The target is an IraD/Gp25-like domain-containing protein from Asticcacaulis.

Target sequence: MTGMNRNTGAPISGIDQIIQDIGDVLTTPRGSRVMRRDYGSDLPDLVGRPQNRETAMLLVAASAGAITRWIRKVRVLRCQPTFSADGRGTLTLDVLPLGIVNAQPVNLTIPF

Starting antibody Fv, with VH and VL each numbered sequentially: VH: EVQLVESGGGLVQPGGSLRLSCAASGFTFFIADMNWVRQAPGKGLEWVSYISFYKGRPYYADSVKGRFTISRDNAKNSLYLQMNSLRAEDTAVYYCARNLEYSPSPGDFDHWGQGTLVTVSS VL: DIQLTQSPSSLSASVGDRVTITCQASQDVDDYLNWYQQKPGKAPKLLIYDASTLHTGVPSRFSGSGSGTDFTFTISSLQPEDIATYYCQQSDDDSPPTFGGGTKVEIK

Structure prediction before any mutation:
Amino acid sequence: MTGMNRNTGAPISGIDQIIQDIGDVLTTPRGSRVMRRDYGSDLPDLVGRPQNRETAMLLVAASAGAITRWIRKVRVLRCQPTFSADGRGTLTLDVLPLGIVNAQPVNLTIPF
Amino acid sequence: EVQLVESGGGLVQPGGSLRLSCAASGFTFFIADMNWVRQAPGKGLEWVSYISFYKGRPYYADSVKGRFTISRDNAKNSLYLQMNSLRAEDTAVYYCARNLEYSPSPGDFDHWGQGTLVTVSS
Amino acid sequence: DIQLTQSPSSLSASVGDRVTITCQASQDVDDYLNWYQQKPGKAPKLLIYDASTLHTGVPSRFSGSGSGTDFTFTISSLQPEDIATYYCQQSDDDSPPTFGGGTKVEIK
């Protein structure tokens, strides 16, 4: 059990909710929600572009920007895309939960 | 070092048009959200327009909607502001400003150019 | 639009004094409040974002605090090079950015 905040009492389910929210915002195309037209990210639109340095930079900027805008209880420390030989991509994230004393970074991986 | 250099300001009559340019260097322009912010002589600051790095989605202050058009050319590392139907109240120094890294909305201006003066006067 | 009211509009202080500037928003902006320094004839410079986070390279004598509608900017020990006008600015995601009216800081 890592990331549990002993001083504020923040539950482990709160961190699981943050992870779920990050996945939701990154995989939701911008403009696809009726009530939140800007909600989501450009990540779905970037899938299928050539696997080069320019696309990797776009993936980082789009993903980190969307998390920063919509998931205000974290700070993005690292966002790294990688591509496997079969053309599948993964996004590795380190995020720091905010408002938790002595919080530790949370690592997560999002397929895209 | 980050540099933003505005140009294209000058004296124009009411109802006239001007096109401002901003040449960017020292950072990766094609992943940066960009803004125009203006300051009337002796007055405070007013946000004018924003353009996203991906697909160039524009946003405008109500005071300039329908008259101003923001655009970018990522191949030339350049930001533009086309200003039409100019009014006396558009007289200001116009600054090119970059958003803080990975901020996807208008508002966090971490680097500014030196500005270009637009004077709208009979 | 969200209106920002800065107080005071101007002040004079001696080198070494603690300087405090306040910014009040017309509605809740959470911690989406920035502070800029503008020296005469120059472009603004970002000092603080997200109410309290120092921008890279900004001296530690500058600080910010507050959330919601009431924000404070402090210079712990005023230096001669701090002569400038200081602006607060809100960056709430659902509103156009707006600036306070500015606070001119001078040395006695």

Every structure and outcome here comes from computational prediction, not from an experiment.

What happens if we change VH Phe30 to Val, Phe53 to Tyr and Tyr54 to Asp? Phe30 rests on target Glu54, Met57 and Leu58, and Phe53 on target Leu58, Ala61 and Ala62. Tyr54 lies against target Asp42, Asp45 and Leu46, hydrogen bonding to Asp45.

Result: The modelled interaction gets much weaker, and the candidate cannot be placed reliably. A carboxylate beside two target aspartates is plausibly repelled, though the replacements cannot be judged separately.

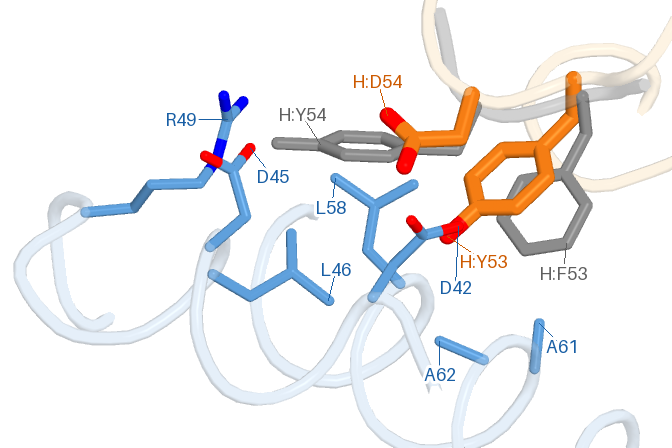
VH Phe53 to Tyr and Tyr54 to Asp, overlaid on the parent pose near target Asp42, Asp45 and Leu58, with old side chains gray, new ones orange and target residues blue. Only one of the repeated predictions is pictured each time, with dashes for its possible hydrogen bonds; the text goes by what most predictions agree on, which may be fewer bonds.

How about VH Ile31 to Ser, with VL Tyr32 to His and Asp50 to Tyr? Ile31 touches target Met57, Leu58 and Ala61. Tyr32 leans on and hydrogen bonds to target Arg72, which also forms a salt bridge with Asp50.

Result: The modelled interaction weakens greatly, leaving no trustworthy pose. Giving up a hydrophobic contact and a charge pair together may be too costly.

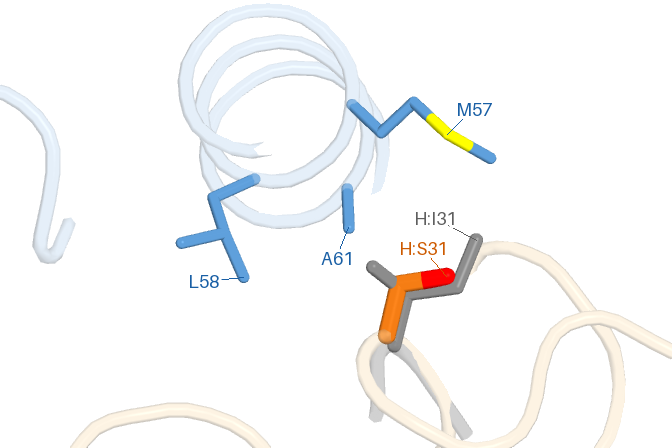
VH Ile31 to Ser beside target Met57, Leu58 and Ala61.

Can two hydrophobic neighbours trade places, VH Phe30 to Ile and Ile31 to Phe? Both sit against target Met57 and Leu58 in the first heavy-chain loop.

Result: This candidate's modelled interaction is far weaker, and its position is uncertain. The composition is unchanged, which suggests that side-chain shape matters at each site.

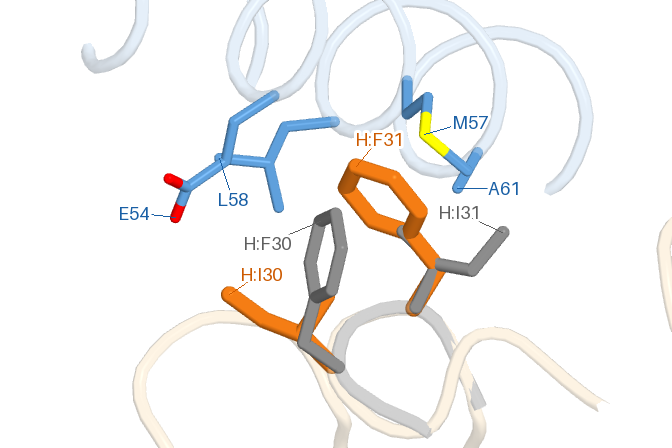
VH Phe30 to Ile and Ile31 to Phe, overlaid on the parent pose near target Glu54, Met57, Leu58 and Ala61.

What if VH Ile31 to Phe comes with VH Pro104 to Ala and VL Asp50 to Asn? Ile31 meets the target helix around Met57, Pro104 touches target Gly65 and Arg69, and Asp50 pairs with target Arg72.

Result: The modelled interaction becomes much weaker, with no dependable pose. A ring may crowd position 31, and asparagine cannot form a salt bridge; either could contribute.

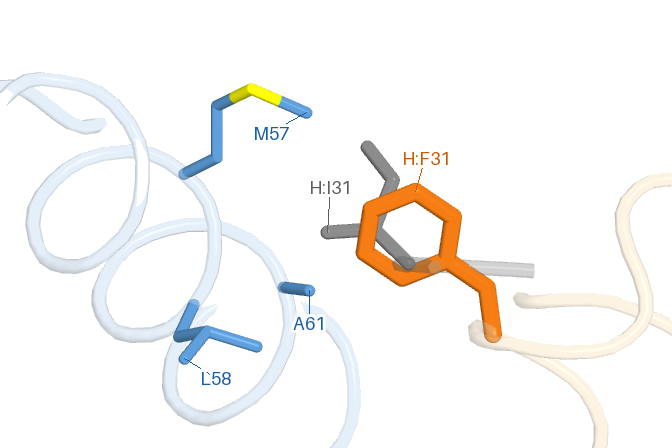
VH Ile31 to Phe beside target Met57, Leu58 and Ala61.

Suppose we make VH Phe53 to Ser and Tyr54 to Ser: what follows? These rings in the second heavy-chain loop cover target Leu46, Leu58, Ala61 and Ala62.

Result: We get a far weaker modelled interaction and no settled placement. Serines are probably too small and polar to bury this surface.

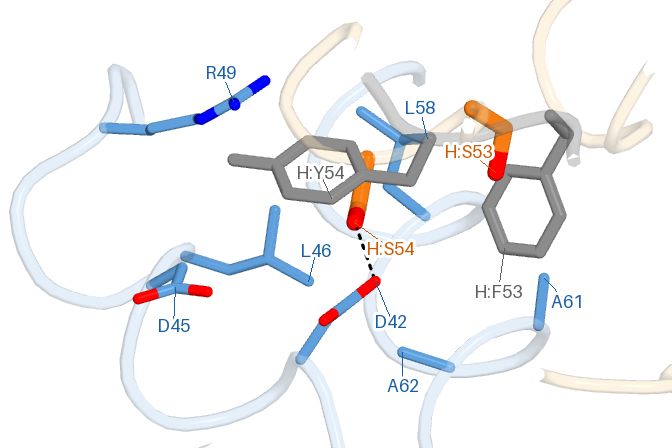
VH Phe53 to Ser and Tyr54 to Ser near target Asp45, Leu46, Leu58 and Ala62.

What about VH Tyr54 to Phe and Arg57 to Trp? Tyr54 hydrogen bonds to target Asp45, while Arg57 forms a salt bridge with target Asp42 but sits near the like-charged target Arg30.

Result: The modelled interaction gets weaker. Phe54 keeps the ring contacts and reaches target Arg49, and Trp57 settles against target Arg30 and Asp38. Both polar links to the aspartates disappear, as does the hydrogen bond from VL Tyr32 to target Arg72. The added packing apparently does not repay them.

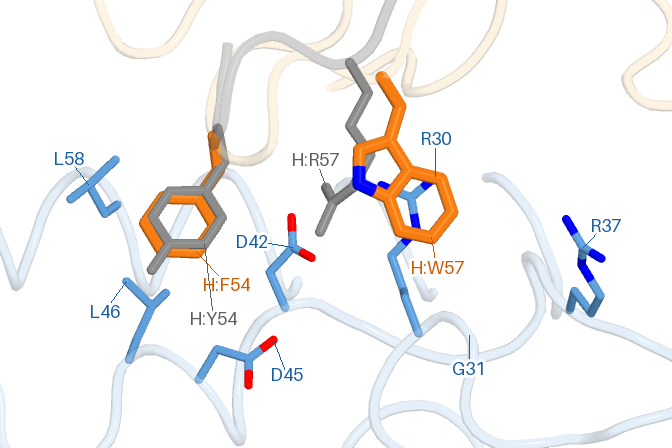
VH Tyr54 to Phe and Arg57 to Trp near target Arg30, Asp42, Asp45 and Leu46.

How does the loop respond to VH Phe53 to Asn, Tyr54 to Asn and Arg57 to Asn? The two rings cover target Leu58 and Leu46, and the arginine pairs with target Asp42.

Result: The modelled interaction is much weaker, and no reliable pose emerges. Asparagine can hydrogen bond, but it lacks the bulk and charge that this patch seems to favor.

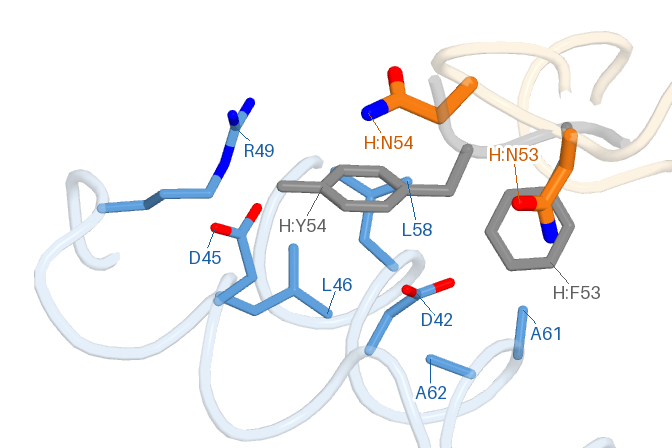
VH Phe53 to Asn and Tyr54 to Asn, overlaid on the parent pose near target Asp45, Leu46 and Leu58.

What do you expect from VH Phe30 to Leu, VH Pro104 to Gly and VL Ser91 to Thr? Phe30 touches target Glu54, Met57 and Leu58, Pro104 touches target Gly65 and Arg69, and Ser91 has no steady contact.

Result: The modelled interaction gets stronger, and this candidate becomes the parent sequence. Leu30 keeps Glu54 and Leu58, the Gly104 backbone hydrogen bonds to Arg69, and Thr91 makes no lasting contact. VH Tyr54 gains target Arg49 and Leu58, while VH Ile31 loses Leu58 and VH Tyr102 loses target Val60. Glycine may let the loop adjust, but the credit belongs to all three replacements together.

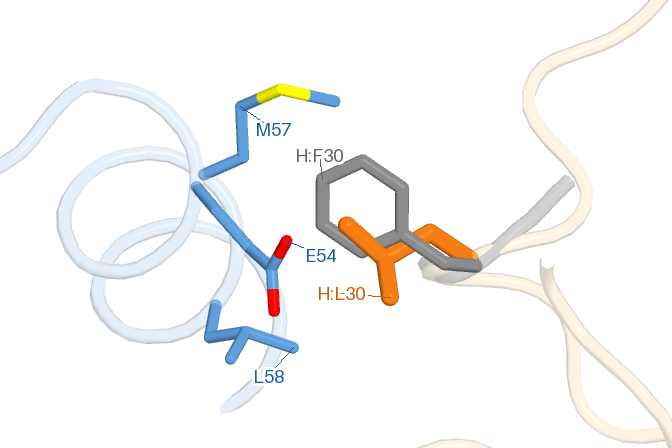
VH Phe30 to Leu beside target Glu54, Met57 and Leu58.

What comes of VH Ser103 to Thr with VL Asp31 to Tyr? Ser103 only grazes target Thr68 and Arg69, while Asp31 forms a salt bridge with target Arg72.

Result: The modelled interaction weakens. Thr103 meets Arg69, but Tyr31 offers Arg72 only a hydrogen bond. VH Tyr102 also loses its contact with target Ala64 and its backbone hydrogen bond to Thr68. The missing charge pair and a disturbed loop are both plausible causes.

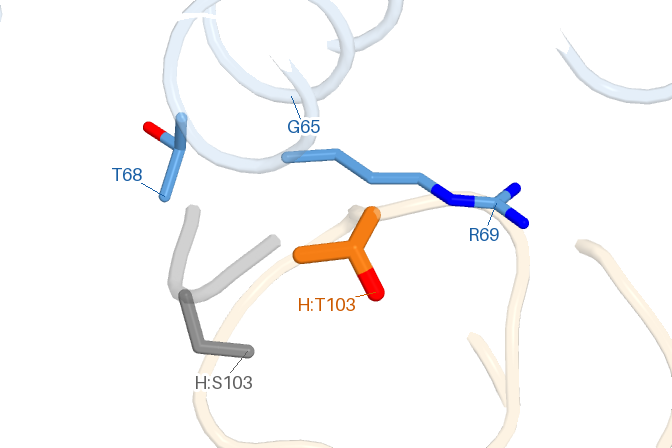
VH Ser103 to Thr near target Gly65, Thr68 and Arg69, with the parent overlaid on the new pose.

How do VH Lys55 to Arg, VH Asp108 to Leu and VL Asp94 to Tyr fare? Lys55 pairs with target Asp45, Asp108 has no steady contact, and Asp94 just brushes target Arg36.

Result: A stronger modelled interaction makes this the new parent sequence. Arg55 keeps the salt bridge, although it approaches the positive target Arg49, and Leu108 stays out of contact. Tyr94 lies against target Arg69, and the VL Asp92 backbone gains a hydrogen bond to that arginine, while VL Tyr32 loses its hydrogen bond to target Arg72. Fuller enclosure of Arg69 may explain the gain.

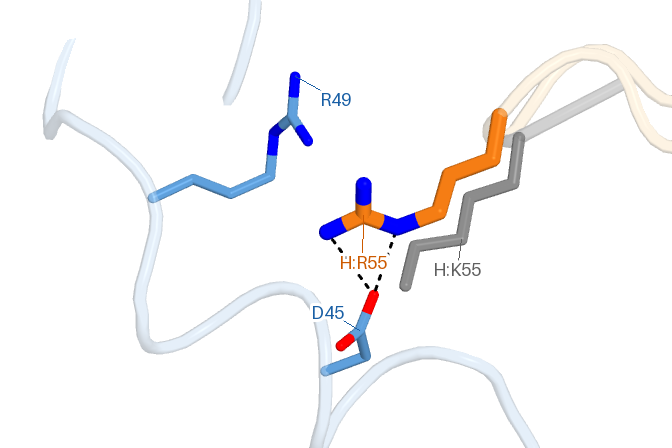
VH Lys55 to Arg beside target Asp45 and Arg49.

What if we make VH Leu30 to His, VL Thr91 to Ser and VL Tyr94 to Asp? Leu30 touches target Glu54 and Leu58. In this parent, Thr91 makes a backbone hydrogen bond to target Arg69, which Tyr94 also contacts.

Result: The modelled interaction gets far weaker, and the pose becomes uncertain. Both VL replacements restore starting residues that once allowed a pose, so suspicion falls on the polar histidine beside Leu58, though it is not tested alone.

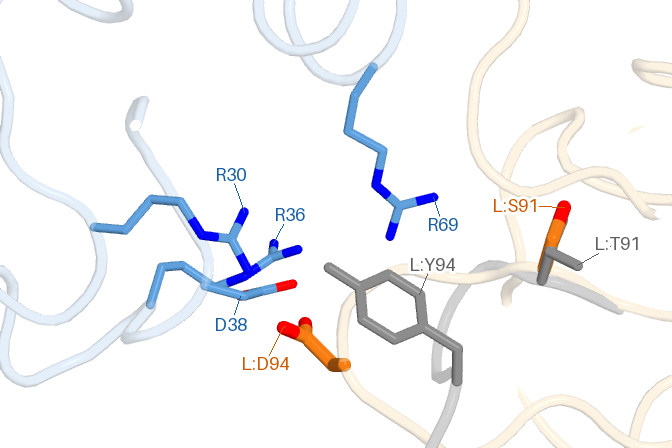
VL Thr91 to Ser and Tyr94 to Asp, overlaid on the parent pose near target Arg36, Asp38 and Arg69.

What is the effect of VH Phe53 to Met with VL Asp50 to Trp? Phe53 covers target Leu58, Ala61 and Ala62, and Asp50 pairs with target Arg72.

Result: This gives a weaker modelled interaction. Met53 keeps the same three partners, Trp50 spreads over target Thr68, Arg69 and Arg72, and VH Ile31 regains Leu58. However, the salt bridge is gone, and VH Tyr54 loses target Asp42 and Asp45, including its hydrogen bond. Extra bulk again seems a poor trade for polar links.

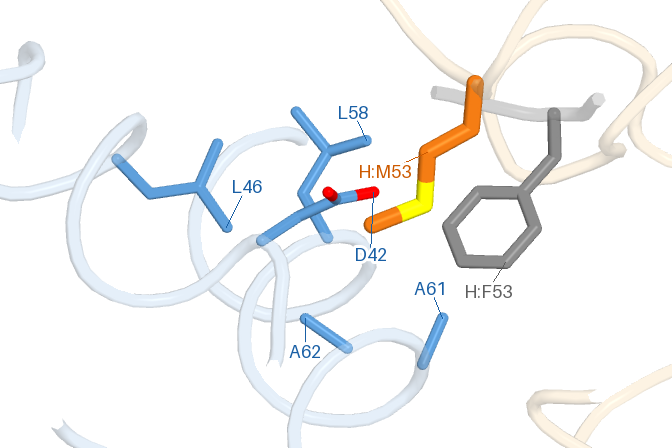
VH Phe53 to Met near target Leu46, Leu58, Ala61 and Ala62.

Where do VH Tyr54 to Phe, VH Gly104 to Thr and VL Thr91 to Ile take us? Tyr54 hydrogen bonds to target Asp45, Gly104 now only skims target Gly65 and Arg69, and the Thr91 backbone bonds to Arg69.

Result: The modelled interaction weakens sharply. Phe54 loses the hydrogen bond and target Leu58, Thr104 touches target Thr68, and Ile91 has no steady contact. VH Arg55 loses its salt bridge to Asp45, and the hydrogen bonds from VH Tyr102 to Thr68 and VL Tyr32 to Arg69 vanish. New salt bridges, VH Arg57 with Asp45 and VL Asp93 with Arg69, apparently cannot offset these losses.

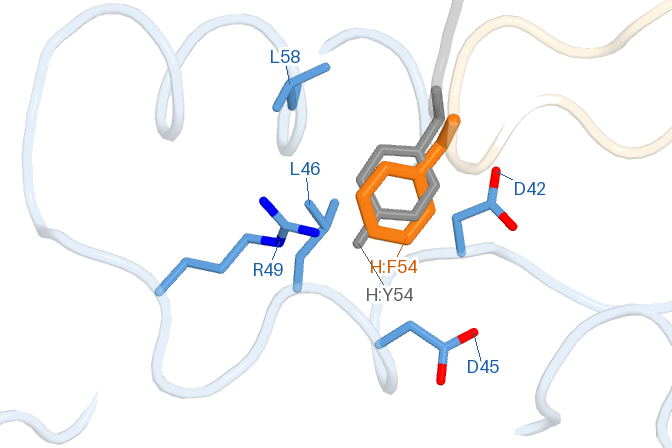
VH Tyr54 to Phe near target Asp42, Asp45, Leu46, Arg49 and Leu58.

What about VH Arg55 to Tyr, VH Tyr102 to Gln and VL Thr91 to Glu? Arg55 pairs with target Asp45, Tyr102 covers target Ala61 and Ala64 with its backbone bonded to target Thr68, and Thr91 bonds to target Arg69.

Result: The modelled interaction is far weaker, with no credible placement. Removing both a salt bridge and a ring over the alanines probably contributes.

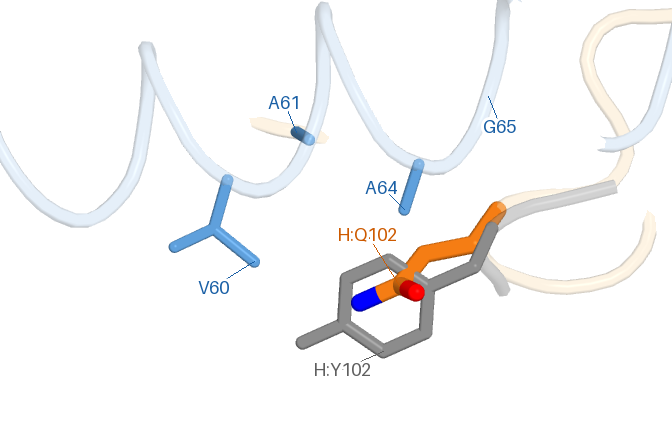
VH Tyr102 to Gln near target Val60, Ala61, Ala64 and Gly65.

What happens with VH Tyr102 to Thr and VL Asp31 to Gln? Tyr102 lies across target Ala61 and Ala64, and Asp31 pairs with target Arg72.

Result: The modelled interaction gets much weaker. Thr102 scarcely reaches target Ala61 and Gly65, and Gln31 makes no steady contact. VL Tyr32 trades target Arg69 for a hydrogen bond to Arg72, while VH Ser105 and VL Asp93 gain contacts with Arg69. That rearrangement seems unable to replace the ring and the charge pair.

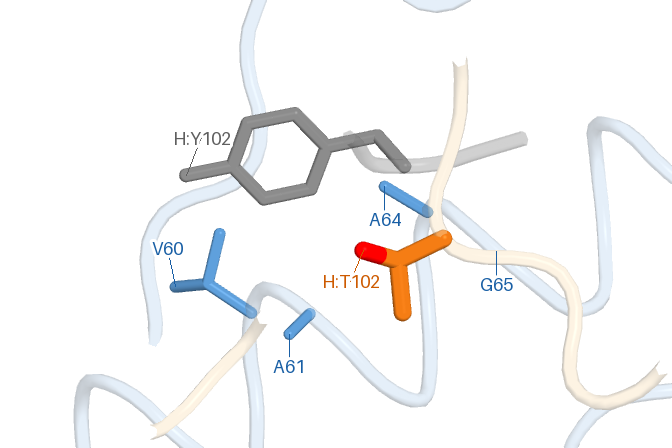
VH Tyr102 to Thr near target Val60, Ala61, Ala64 and Gly65.

How does the interface take VH Ser105 to Asp and VL Ser95 to Asp? Ser105 hydrogen bonds to target Arg69, and Ser95 has no steady contact.

Result: The modelled interaction strengthens, and both replacements enter the parent sequence. Asp105 forms a salt bridge with Arg69, while Asp95 remains out of contact. The new charge pair is the likeliest reason, though Asp95 could act indirectly.

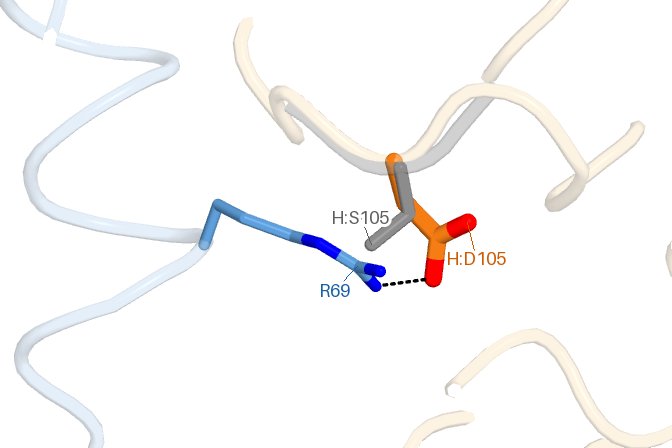
VH Ser105 to Asp beside target Arg69.

What follows from VH Tyr102 to Lys, VL Tyr32 to His and VL Thr91 to Trp? Tyr102 covers target Ala61 and Ala64. Tyr32 lies against target Arg69 and Arg72 and bonds to the Arg69 backbone, and Thr91 also bonds to Arg69.

Result: The modelled interaction becomes far weaker, and the pose is unreliable. Lysine may suit the nonpolar alanines poorly, and tryptophan may crowd the residues around Arg69.

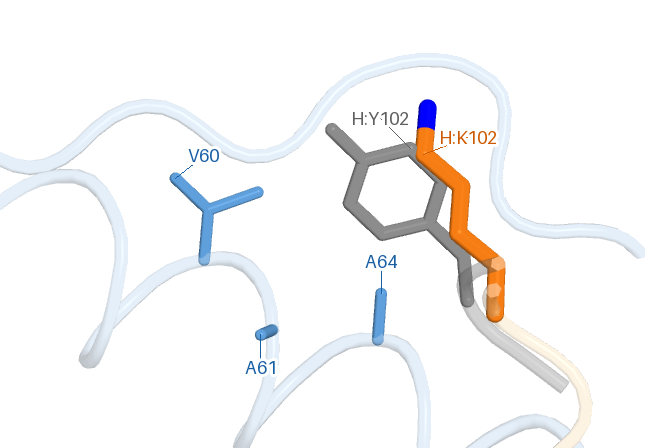
VH Tyr102 to Lys near target Val60, Ala61 and Ala64.

The best design carries VH Leu30, Arg55, Gly104, Asp105 and Leu108, with VL Thr91, Tyr94 and Asp95. Its modelled interaction is much stronger than that of the starting design, and its interface is predicted with confidence.

Final sequence: VH: EVQLVESGGGLVQPGGSLRLSCAASGFTFLIADMNWVRQAPGKGLEWVSYISFYRGRPYYADSVKGRFTISRDNAKNSLYLQMNSLRAEDTAVYYCARNLEYSGDPGLFDHWGQGTLVTVSS VL: DIQLTQSPSSLSASVGDRVTITCQASQDVDDYLNWYQQKPGKAPKLLIYDASTLHTGVPSRFSGSGSGTDFTFTISSLQPEDIATYYCQQTDDYDPPTFGGGTKVEIK

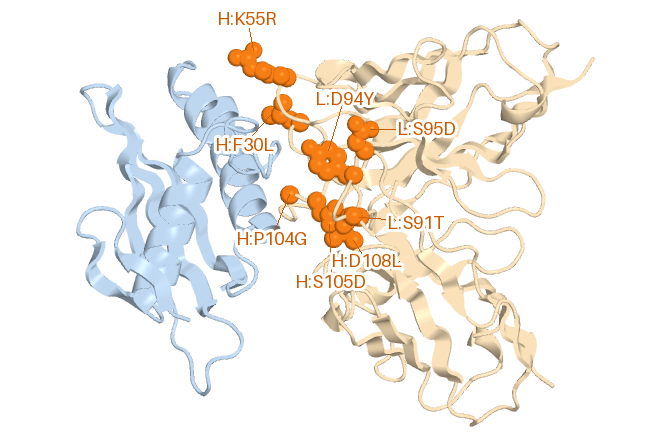
The final complex, with the target pale blue, the binder pale orange and side chains that differ from the start as orange spheres.

So what does this target want? Because replacements always came in groups, the lessons for single positions are inferences. Over the target helix from Met57 to Ala64, the predictions favor well-fitted hydrophobic side chains: VH Leu30, Ile31, Phe53 and Tyr102. At target Asp42 and Asp45, they favor positive VH Arg55 and Arg57, together with VH Tyr54, which supplies both a ring and a hydroxyl.

At target Arg69 and Arg72, they favor carboxylates, with VH Asp105 for the former and VL Asp31 and Asp50 for the latter. VL Tyr32 lies against both arginines, and the backbones of VL Thr91 and Asp92 hydrogen bond to Arg69. In the final model, VL Asp92 also pairs with target Arg36, and VL Tyr94 rests on target Asp38.

The predictions argue against small or polar substitutes over the hydrophobic helix, a ring at VH position 31, an acid at VH position 54, larger side chains at VH Gly104 or VL Thr91, and trading salt bridges for bulk.